Reshaping a nanobody against a DUF3192 protein

The target is a DUF3192 domain-containing protein from Piscinibacter gummiphilus.

Target sequence: MTAALLAALLTACATGANEVSLAQLAKENQANVGQLAIGADRAQTMALMGTKTAKTRDGLVTNPFRTEAFKDAKGARYEIHYYVVAPNRKFQTLKQGQMTPLVFKNDTLVGWGDEALQQAKSVQPGAAR

Starting nanobody, numbered sequentially rather than by an antibody scheme: QVQLVESGGGLVQAGGSLRLSCAASGSTLRIQVGGWYRQAPGKQREVVATSFSGGRTLYADSVKGRFTISRDNDKNTVDLQMNNLKPEDTADYYCRAAFQPGIFDVAKYWGQGTQVTVSS

Folding the sequences together gives this model.
């Protein structure tokens, strides 16, 4: 009796601590974007942004929600992480304007937001297409 | 050329304190992100504390409440005050700092390390 109750409490506490509403996740992401620092390692930046999730009708939203990677012509490795910052009750798919892209070059945060994304895309081989 | 020079390591008894200092030389650029890492024999290097521009700090769970990272932008230094030291804090401690000489141009450096030994 007491052992079963203890096990249920431990499971519920662990599960509940990581899941939040989409609105709360977006609010926290937006606040954490305000604390980004150029030169942080990717791991440090991911720790700042956290790993909370939100269940939605359309699936699970995670931190980061989307990632992509490429190398430029000189072999520098780029990784772009997208975080949901502006949930809209009207959207059924998350669009770029509802996310903040974080740009990493060789595991180092070098910029964020649409301007940084465009600059990163400009060095991707074939980007003019 | 930028160099990071650590100082302040040594032998200390458990419960004691040490202050590590990391000074950047060879550049007028301000440290964007500064931090302390440690590596015990046979283990991977781990982050201990990080100081970001704008004043935010992060700590490993194992050192929270015992260690304090601070920076001095005028001296271009990043220091680690270590209190209530434990034998498991024994490691080589490394300073790391990032600078931004240009757009999308971030340069990172490691110091040579300073040994901290905590005896029981």
């Amino acid at each position: 009796m007491t052992a079963a109750l203890l096990a249920a409490l431990l499971t519920a506490c662990a599960t509940g601590a990581n899941e939040v509403s989409l609105a709360q996740l977006a609010k926290e992401n937006q606040a954490n974007v305000g604390q980004l620092a150029i030169g942080a390692d990717r791991a440090q930046t991911m720790a700042l942004m956290g790993t909370k999730t939100a269940k939605t009708r359309d699936g699970l939203v995670t931190n980061p929600f989307r990632t992509e990677a490429f190398k430029d012509a000189k072999g520098a490795r780029y990784e772009i992480h997208y975080y949901v910052v502006a949930p809209n009750r009207k959207f059924q798919t998350l669009k770029q304007g509802q996310m903040t892209p974080l740009v990493f070059k060789n595991d180092t945060l070098v910029g964020w937001g649409d301007e940084a994304l465009q600059q990163a895309k400009s060095v991707q081989p074939g980007a003019a297409r | 050329q930028v160099q990071l020079v650590e100082s302040g390591g040594g032998l200390v008894q458990a419960g004691g304190s040490l202050r590590l200092s990391c000074a950047a030389s060879g550049s007028t650029l301000r440290i964007q992100v500064g931090g302390w890492y440690r590596q015990a024999p046979g283990k991977q290097r781990e982050v201990v504390a990080t100081s970001f521009s704008g004043g935010r700090t992060l700590y490993a769970d194992s050192v929270k409440g015992r260690f304090t990272i601070s920076r001095d932008n005028d001296k271009n230094t990043v220091d680690l005050q270590m209190n209530n030291l434990k034998p498991e804090d024994t490691a080589d401690y490394y300073c790391r700092a990032a600078f931004q000489p240009g757009i999308f141009d971030v340069a990172k450096y490691w110091g040579q390390g300073t040994q901290v030994t905590v005896s029981s």

All structures here are predicted, and every change in binding is computed from them rather than measured.

Q: What happens with the binder replacements R56→Y in CDR2 and A98→V in CDR3?

A: The pair is predicted to be deleterious. Tyrosine lies against target Q35 and L48 as arginine does, and valine keeps alanine's contact with target G39. Binder L58 gains target Q44, but binder V106 loses G39, perhaps crowded by the larger residue at 98. The starting design remains the baseline.

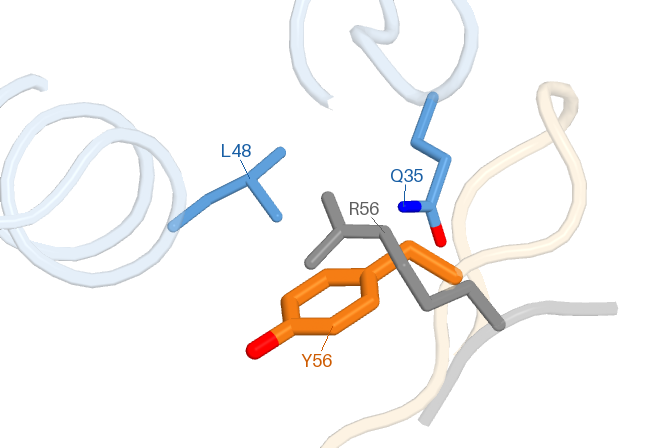
R56→Y beside target Q35 and L48, with the old side chain gray, the new one orange and target residues blue. These views use one predicted model apiece and draw its polar contacts as dashes; only those that persist from model to model count as bonds in the text.

Q: How do F104→Y and V106→A, both in CDR3, fare?

A: They are expected to reduce affinity sharply, and no reliable pose emerges. In the baseline, F104 nestles among target Y78, V103, V110, A116, Q119 and A120, while V106 covers target G39 and T108. Adding a hydroxyl to a largely nonpolar patch, or shrinking the valine, could be responsible.

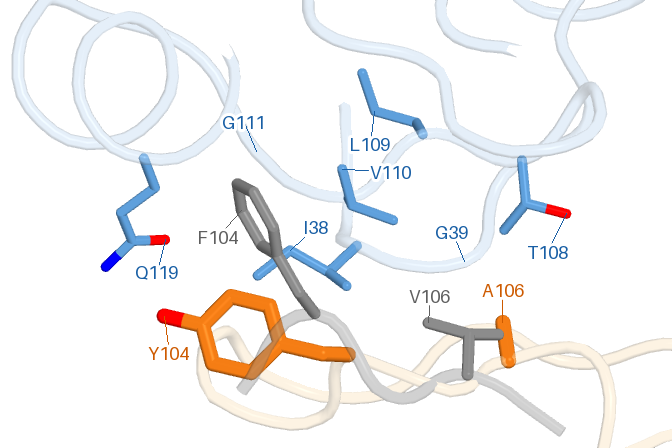
F104→Y and V106→A near target G39, T108, V110 and Q119.

Q: What about Q32→S in CDR1 with A98→T?

A: The modelled interaction gets weaker. Serine turns a glancing contact with target I38 into a hydrogen bond to its backbone, and threonine stays against target G39. The binder's CDR2 also gains contacts with target N32 and L48, so the contacts do not explain the decline.

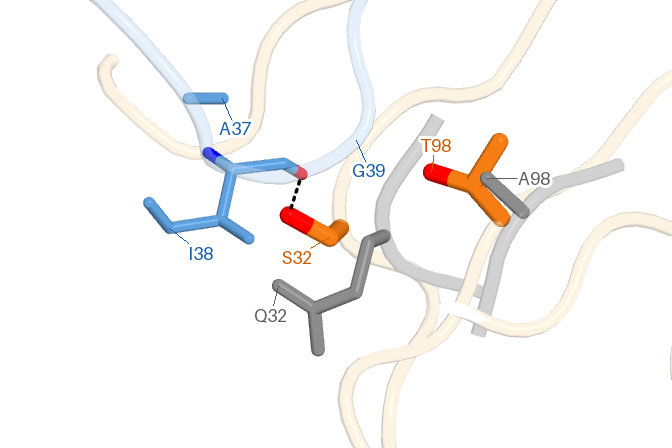
Q32→S and A98→T beside target A37, I38 and G39.

Q: How does CDR2 respond to R56→I and L58→F?

A: This candidate is predicted to be strongly deleterious and cannot be placed with confidence. Baseline R56 stretches across target Q35 and L48, whereas L58 has no consistent partner. Isoleucine may lack the necessary reach, although the bulkier phenylalanine could also interfere.

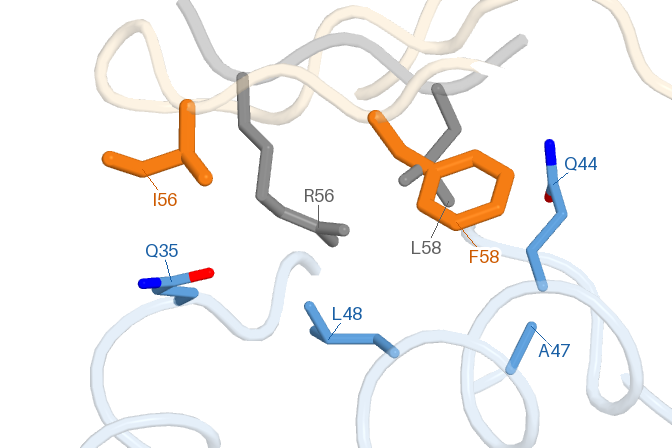
R56→I and L58→F near target Q35, Q44, A47 and L48.

Q: What follows from T50→Q in CDR2 and Q100→H in CDR3?

A: The modelled interaction gets much weaker, and the pose is uncertain. In the baseline, T50 hydrogen-bonds to target Q44 and Q100 rests on target I38. Both replacements remain polar, so length or shape may be the difficulty.

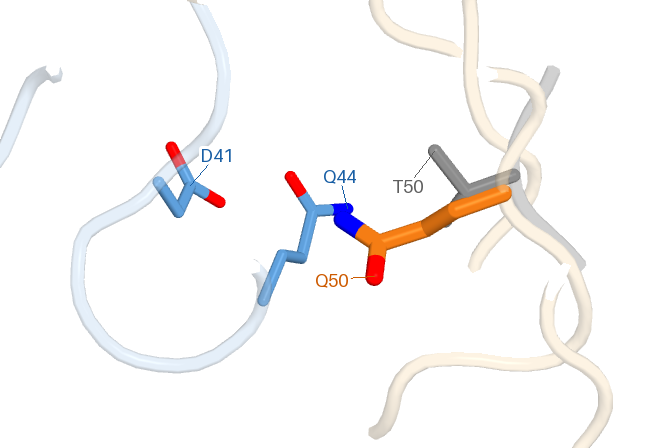
T50→Q laid onto the baseline pose, beside target D41 and Q44.

Q: What do G54→S in CDR2 and D105→E in CDR3 do?

A: They are expected to enhance affinity. Where glycine has no steady contact, serine touches target Q35 and hydrogen-bonds to its backbone. Binder R56 also gains a hydrogen bond to Q35, and binder F52 reaches target L48. Position 105 has no regular partner before or after, making serine the likelier contributor, though it is not tested alone. Both replacements enter the baseline.

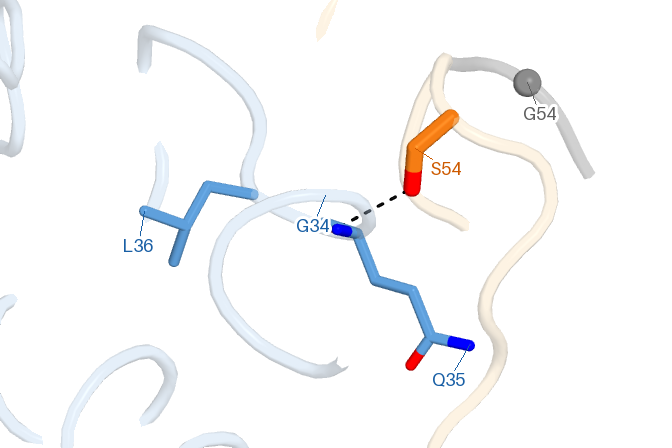
G54→S beside target G34, Q35 and L36.

Q: How does this baseline take L58→Q and F104→P?

A: The pair is predicted to be highly deleterious, with no trustworthy pose. Binder L58 only grazes target Q44 and L48, but binder F104 fills the patch around target V103 and V110 and makes a backbone hydrogen bond to target K105. Proline removes the aromatic ring and constrains the backbone, plausibly disturbing both interactions.

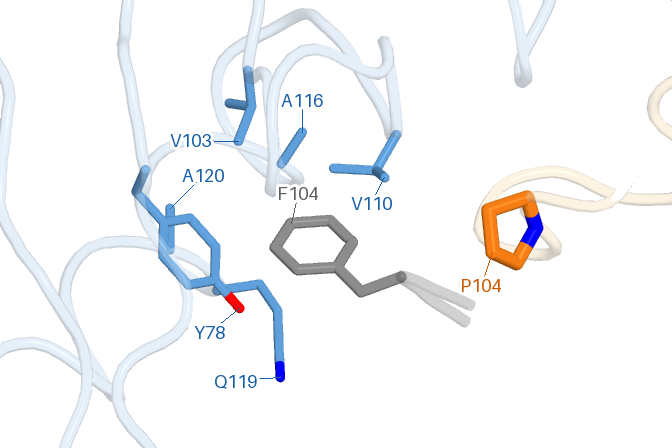
F104→P laid onto the baseline pose, near target Y78, V103, V110 and A116.

Q: What is the effect of F52→N with S54→H in CDR2?

A: Affinity is expected to fall steeply. Phenylalanine spans target A37, A40 and L48, of which asparagine keeps only A37. Asparagine and histidine bond to the target backbone at Q35 and L36, respectively, but binder T50 and R56 lose their hydrogen bonds. The new polar contacts apparently cannot repay these losses.

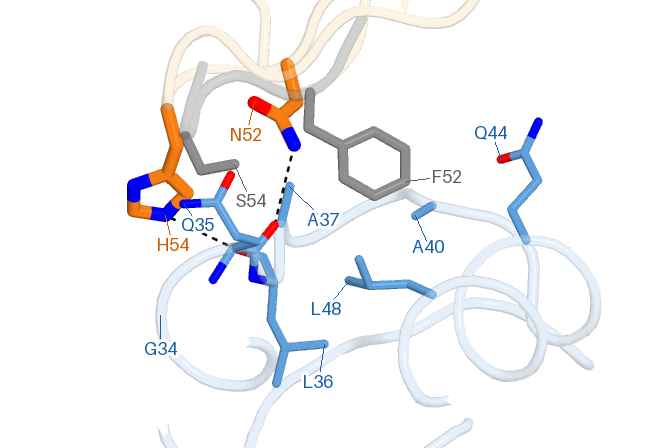
F52→N and S54→H near target Q35, L36, A37, A40 and L48.

Q: How does a candidate with V33→A, S54→N, A98→V and K108→Y compare?

A: The modelled interaction gets weaker, and the pose shifts. In CDR3, tyrosine forfeits lysine's salt bridge to target D41 and hydrogen bond to target T108, while valine stays on target G39. Alanine in CDR1 loses target A40, and asparagine loses the bond to target Q35. These losses seem to outweigh new hydrogen bonds to target I38 and D41.

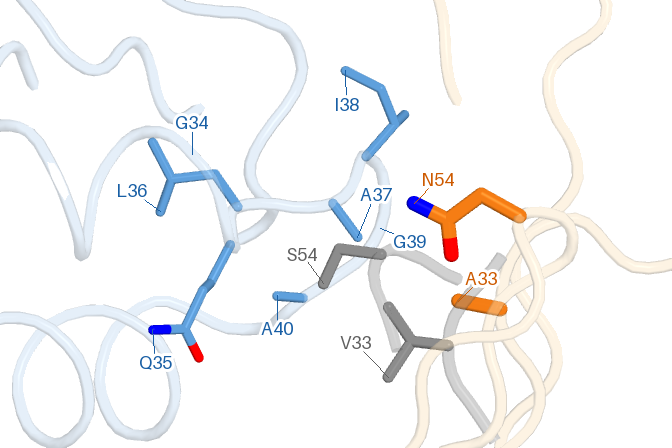
V33→A and S54→N along target G34 to A40.

Q: What happens with Q32→N and S54→G?

A: They are predicted to be deleterious. Asparagine gains a hydrogen bond to the backbone of target I38, while glycine gives up the one to target Q35. Since binder E105 is still present, this fits a useful role for serine, although the replacement at 32 may carry its own cost.

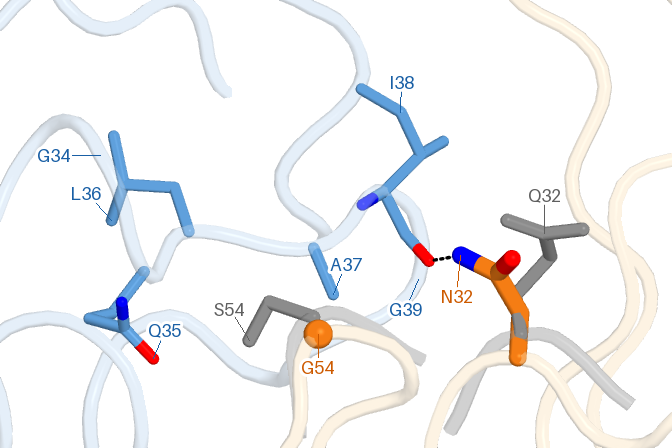
Q32→N and S54→G along target G34 to G39.

Q: How do T50→D and L58→N fare?

A: The modelled interaction gets stronger, and both join the baseline. Aspartate hydrogen-bonds to target Q44 as threonine does, while asparagine drops leucine's faint contacts with target Q44 and L48. A polar residue may suit a mostly unengaged position 58, but the contacts give no clear explanation.

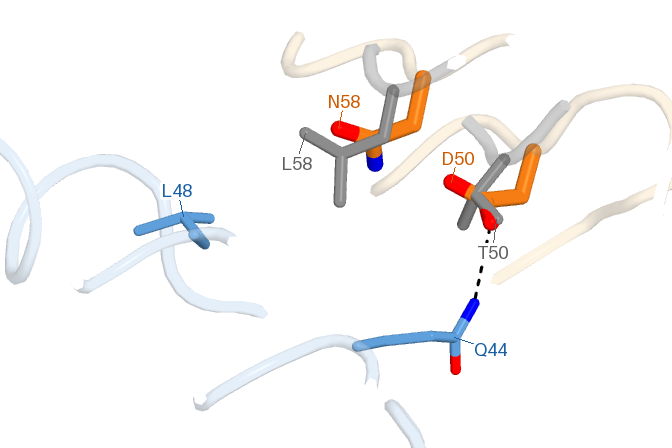
T50→D and L58→N beside target Q44 and L48.

Q: What about Q32→N paired with R56→E?

A: This is expected to reduce affinity greatly, and the pose is unresolved. Baseline Q32 only skims the target, whereas R56 hydrogen-bonds to target Q35 and leans on target L48. Shortening that side chain and reversing its charge is the more plausible cause.

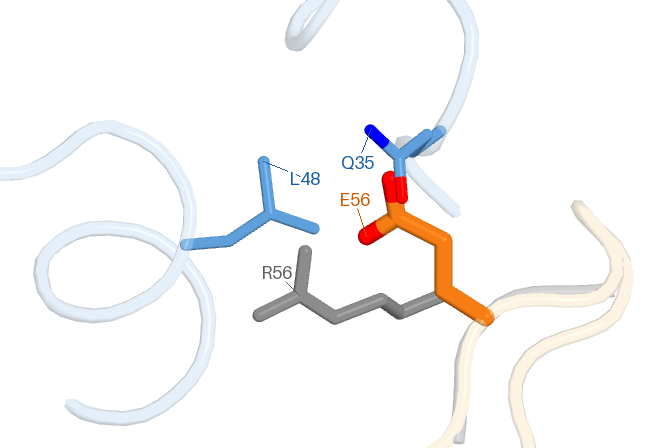
R56→E laid onto the baseline pose, beside target Q35 and L48.

Q: What results from D50→T, S54→T, T57→A and G102→S together?

A: The set is predicted to be beneficial and becomes the baseline. Binder T54 hydrogen-bonds to both the backbone and side chain of target Q35, while binder R56 loses its bond there. Binder T50 now touches target Q44 without a hydrogen bond, and binder positions 57 and 102 remain unengaged. Binder framework residue Y37 gains a bond to target D41 and contact with Q44. The gains at 54 and 37 may outweigh lost packing on target A40 and Y78, but no single replacement can be credited.

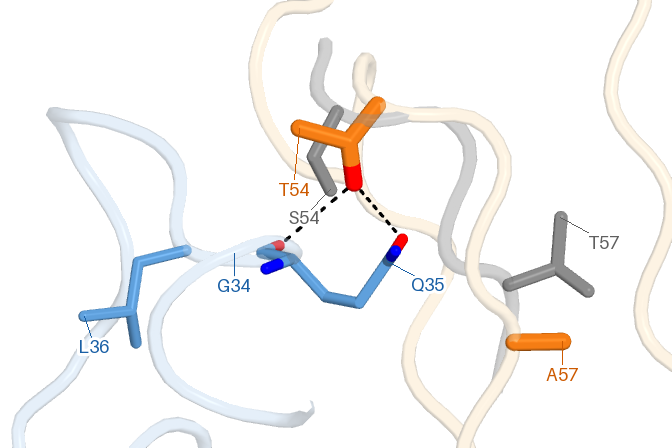
S54→T and T57→A, shown with target G34, Q35 and L36.

Q: What do T54→G and N58→I do?

A: The modelled interaction gets far weaker. Glycine abandons target Q35. In this baseline, N58 hydrogen-bonds to the backbone of target A47 and touches target L48, whereas isoleucine merely brushes target Q44. The pose moves and binder Y37 loses its contacts, suggesting that the two polar side chains help seat the nanobody.

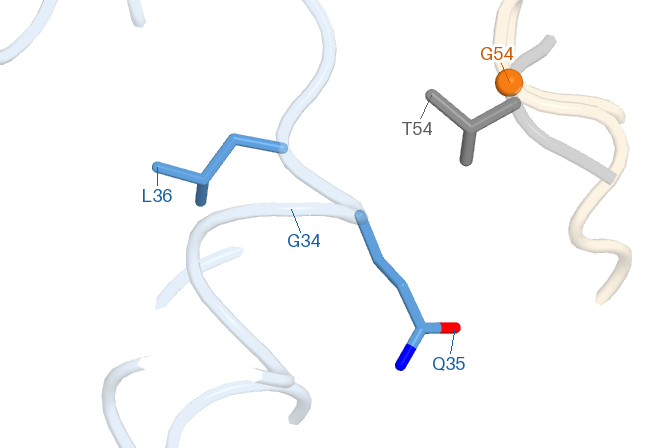
T54→G beside target G34, Q35 and L36.

Q: How do V33→M and T54→L compare with the baseline?

A: They are expected to reduce affinity markedly. Methionine adds target G39 to valine's contacts with target A37 and A40, but leucine, lacking a hydroxyl, loses the bonds to target Q35. Binder Y37 and V47 also lose contacts, perhaps because the larger side chains hold the framework away.

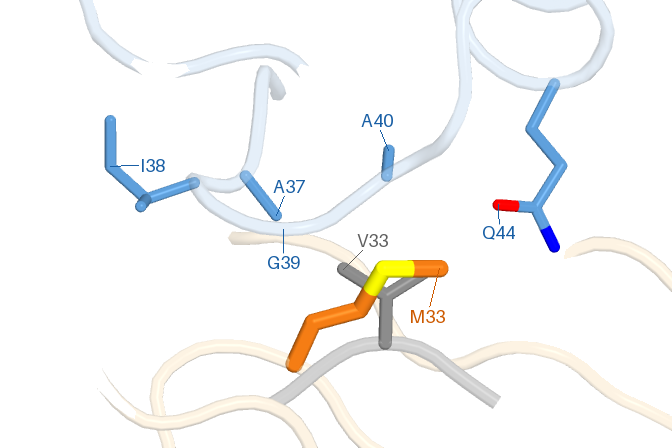
V33→M near target A37, G39, A40 and Q44.

Q: What follows from V33→P, F52→D, S53→D and K108→R?

A: The combination is predicted to be strongly deleterious. The nanobody adopts a different pose in which none of these positions steadily meets the target. Packing on target A37, A40 and L48 is lost, as is the salt bridge from binder 108 to target D41. Two carboxylates probably suit that nonpolar patch poorly, so this says little about arginine alone.

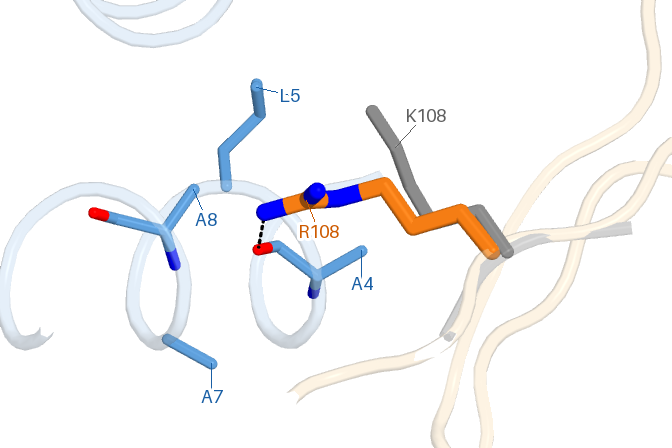
K108→R with the old binder laid onto the new pose, shown with target A4, L5, A7 and A8.

Q: What is the effect of T50→S, N58→G, R96→E and V106→L?

A: The modelled interaction gets much weaker. In CDR3, glutamate puts a negative charge beside target D41 where arginine forms a salt bridge, a likely source of repulsion. Glycine also loses target A47 and L48. Serine still touches target Q44, and leucine keeps target G39 while trading target T108 for I38.

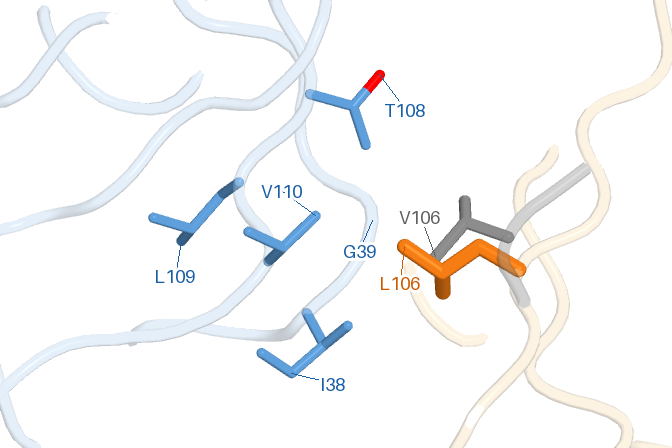
V106→L near target I38, G39 and T108.

The best design overall carries G54→T, T57→A, L58→N, G102→S and D105→E relative to the start. Its interface is confidently modelled, and its predicted binding is far stronger.

Final sequence: QVQLVESGGGLVQAGGSLRLSCAASGSTLRIQVGGWYRQAPGKQREVVATSFSTGRANYADSVKGRFTISRDNDKNTVDLQMNNLKPEDTADYYCRAAFQPSIFEVAKYWGQGTQVTVSS

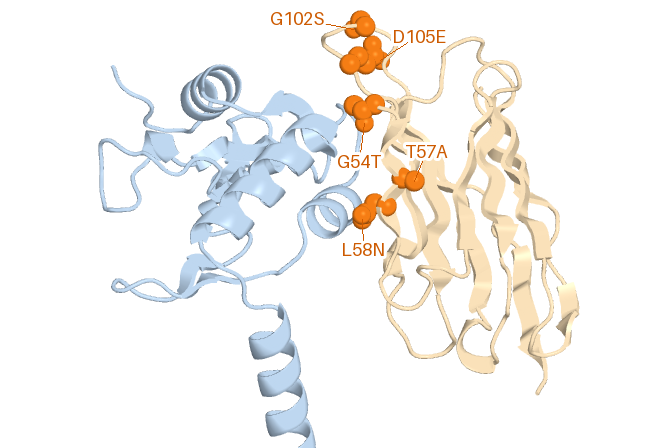
The final complex, with the target pale blue, the binder pale orange and side chains that differ from the start as orange spheres.

The predictions favor a binder that meets target D41 with positive charges at 96 and 108, supported by framework Y37. They favor a small hydroxyl-bearing residue at binder 54 for target Q35, arginine at 56 across target Q35 and L48, and asparagine at 58 near target A47. Threonine or aspartate at binder 50 suits target Q44. Binder V33 and F52 supply nonpolar cover for target A37, A40 and L48, while binder A98, Q100 and V106 line target I38 and G39. Binder F104 seems worth keeping, although it is not among the final design's steady contacts.

Because the replacements come in groups, the cautions are inferences. The predictions disfavor negative charge at binder 56 or 96, small polar residues at 52, glycine or larger side chains than threonine at 54, and branching at 98. They also disfavor buying a new hydrogen bond at the price of established packing or a salt bridge.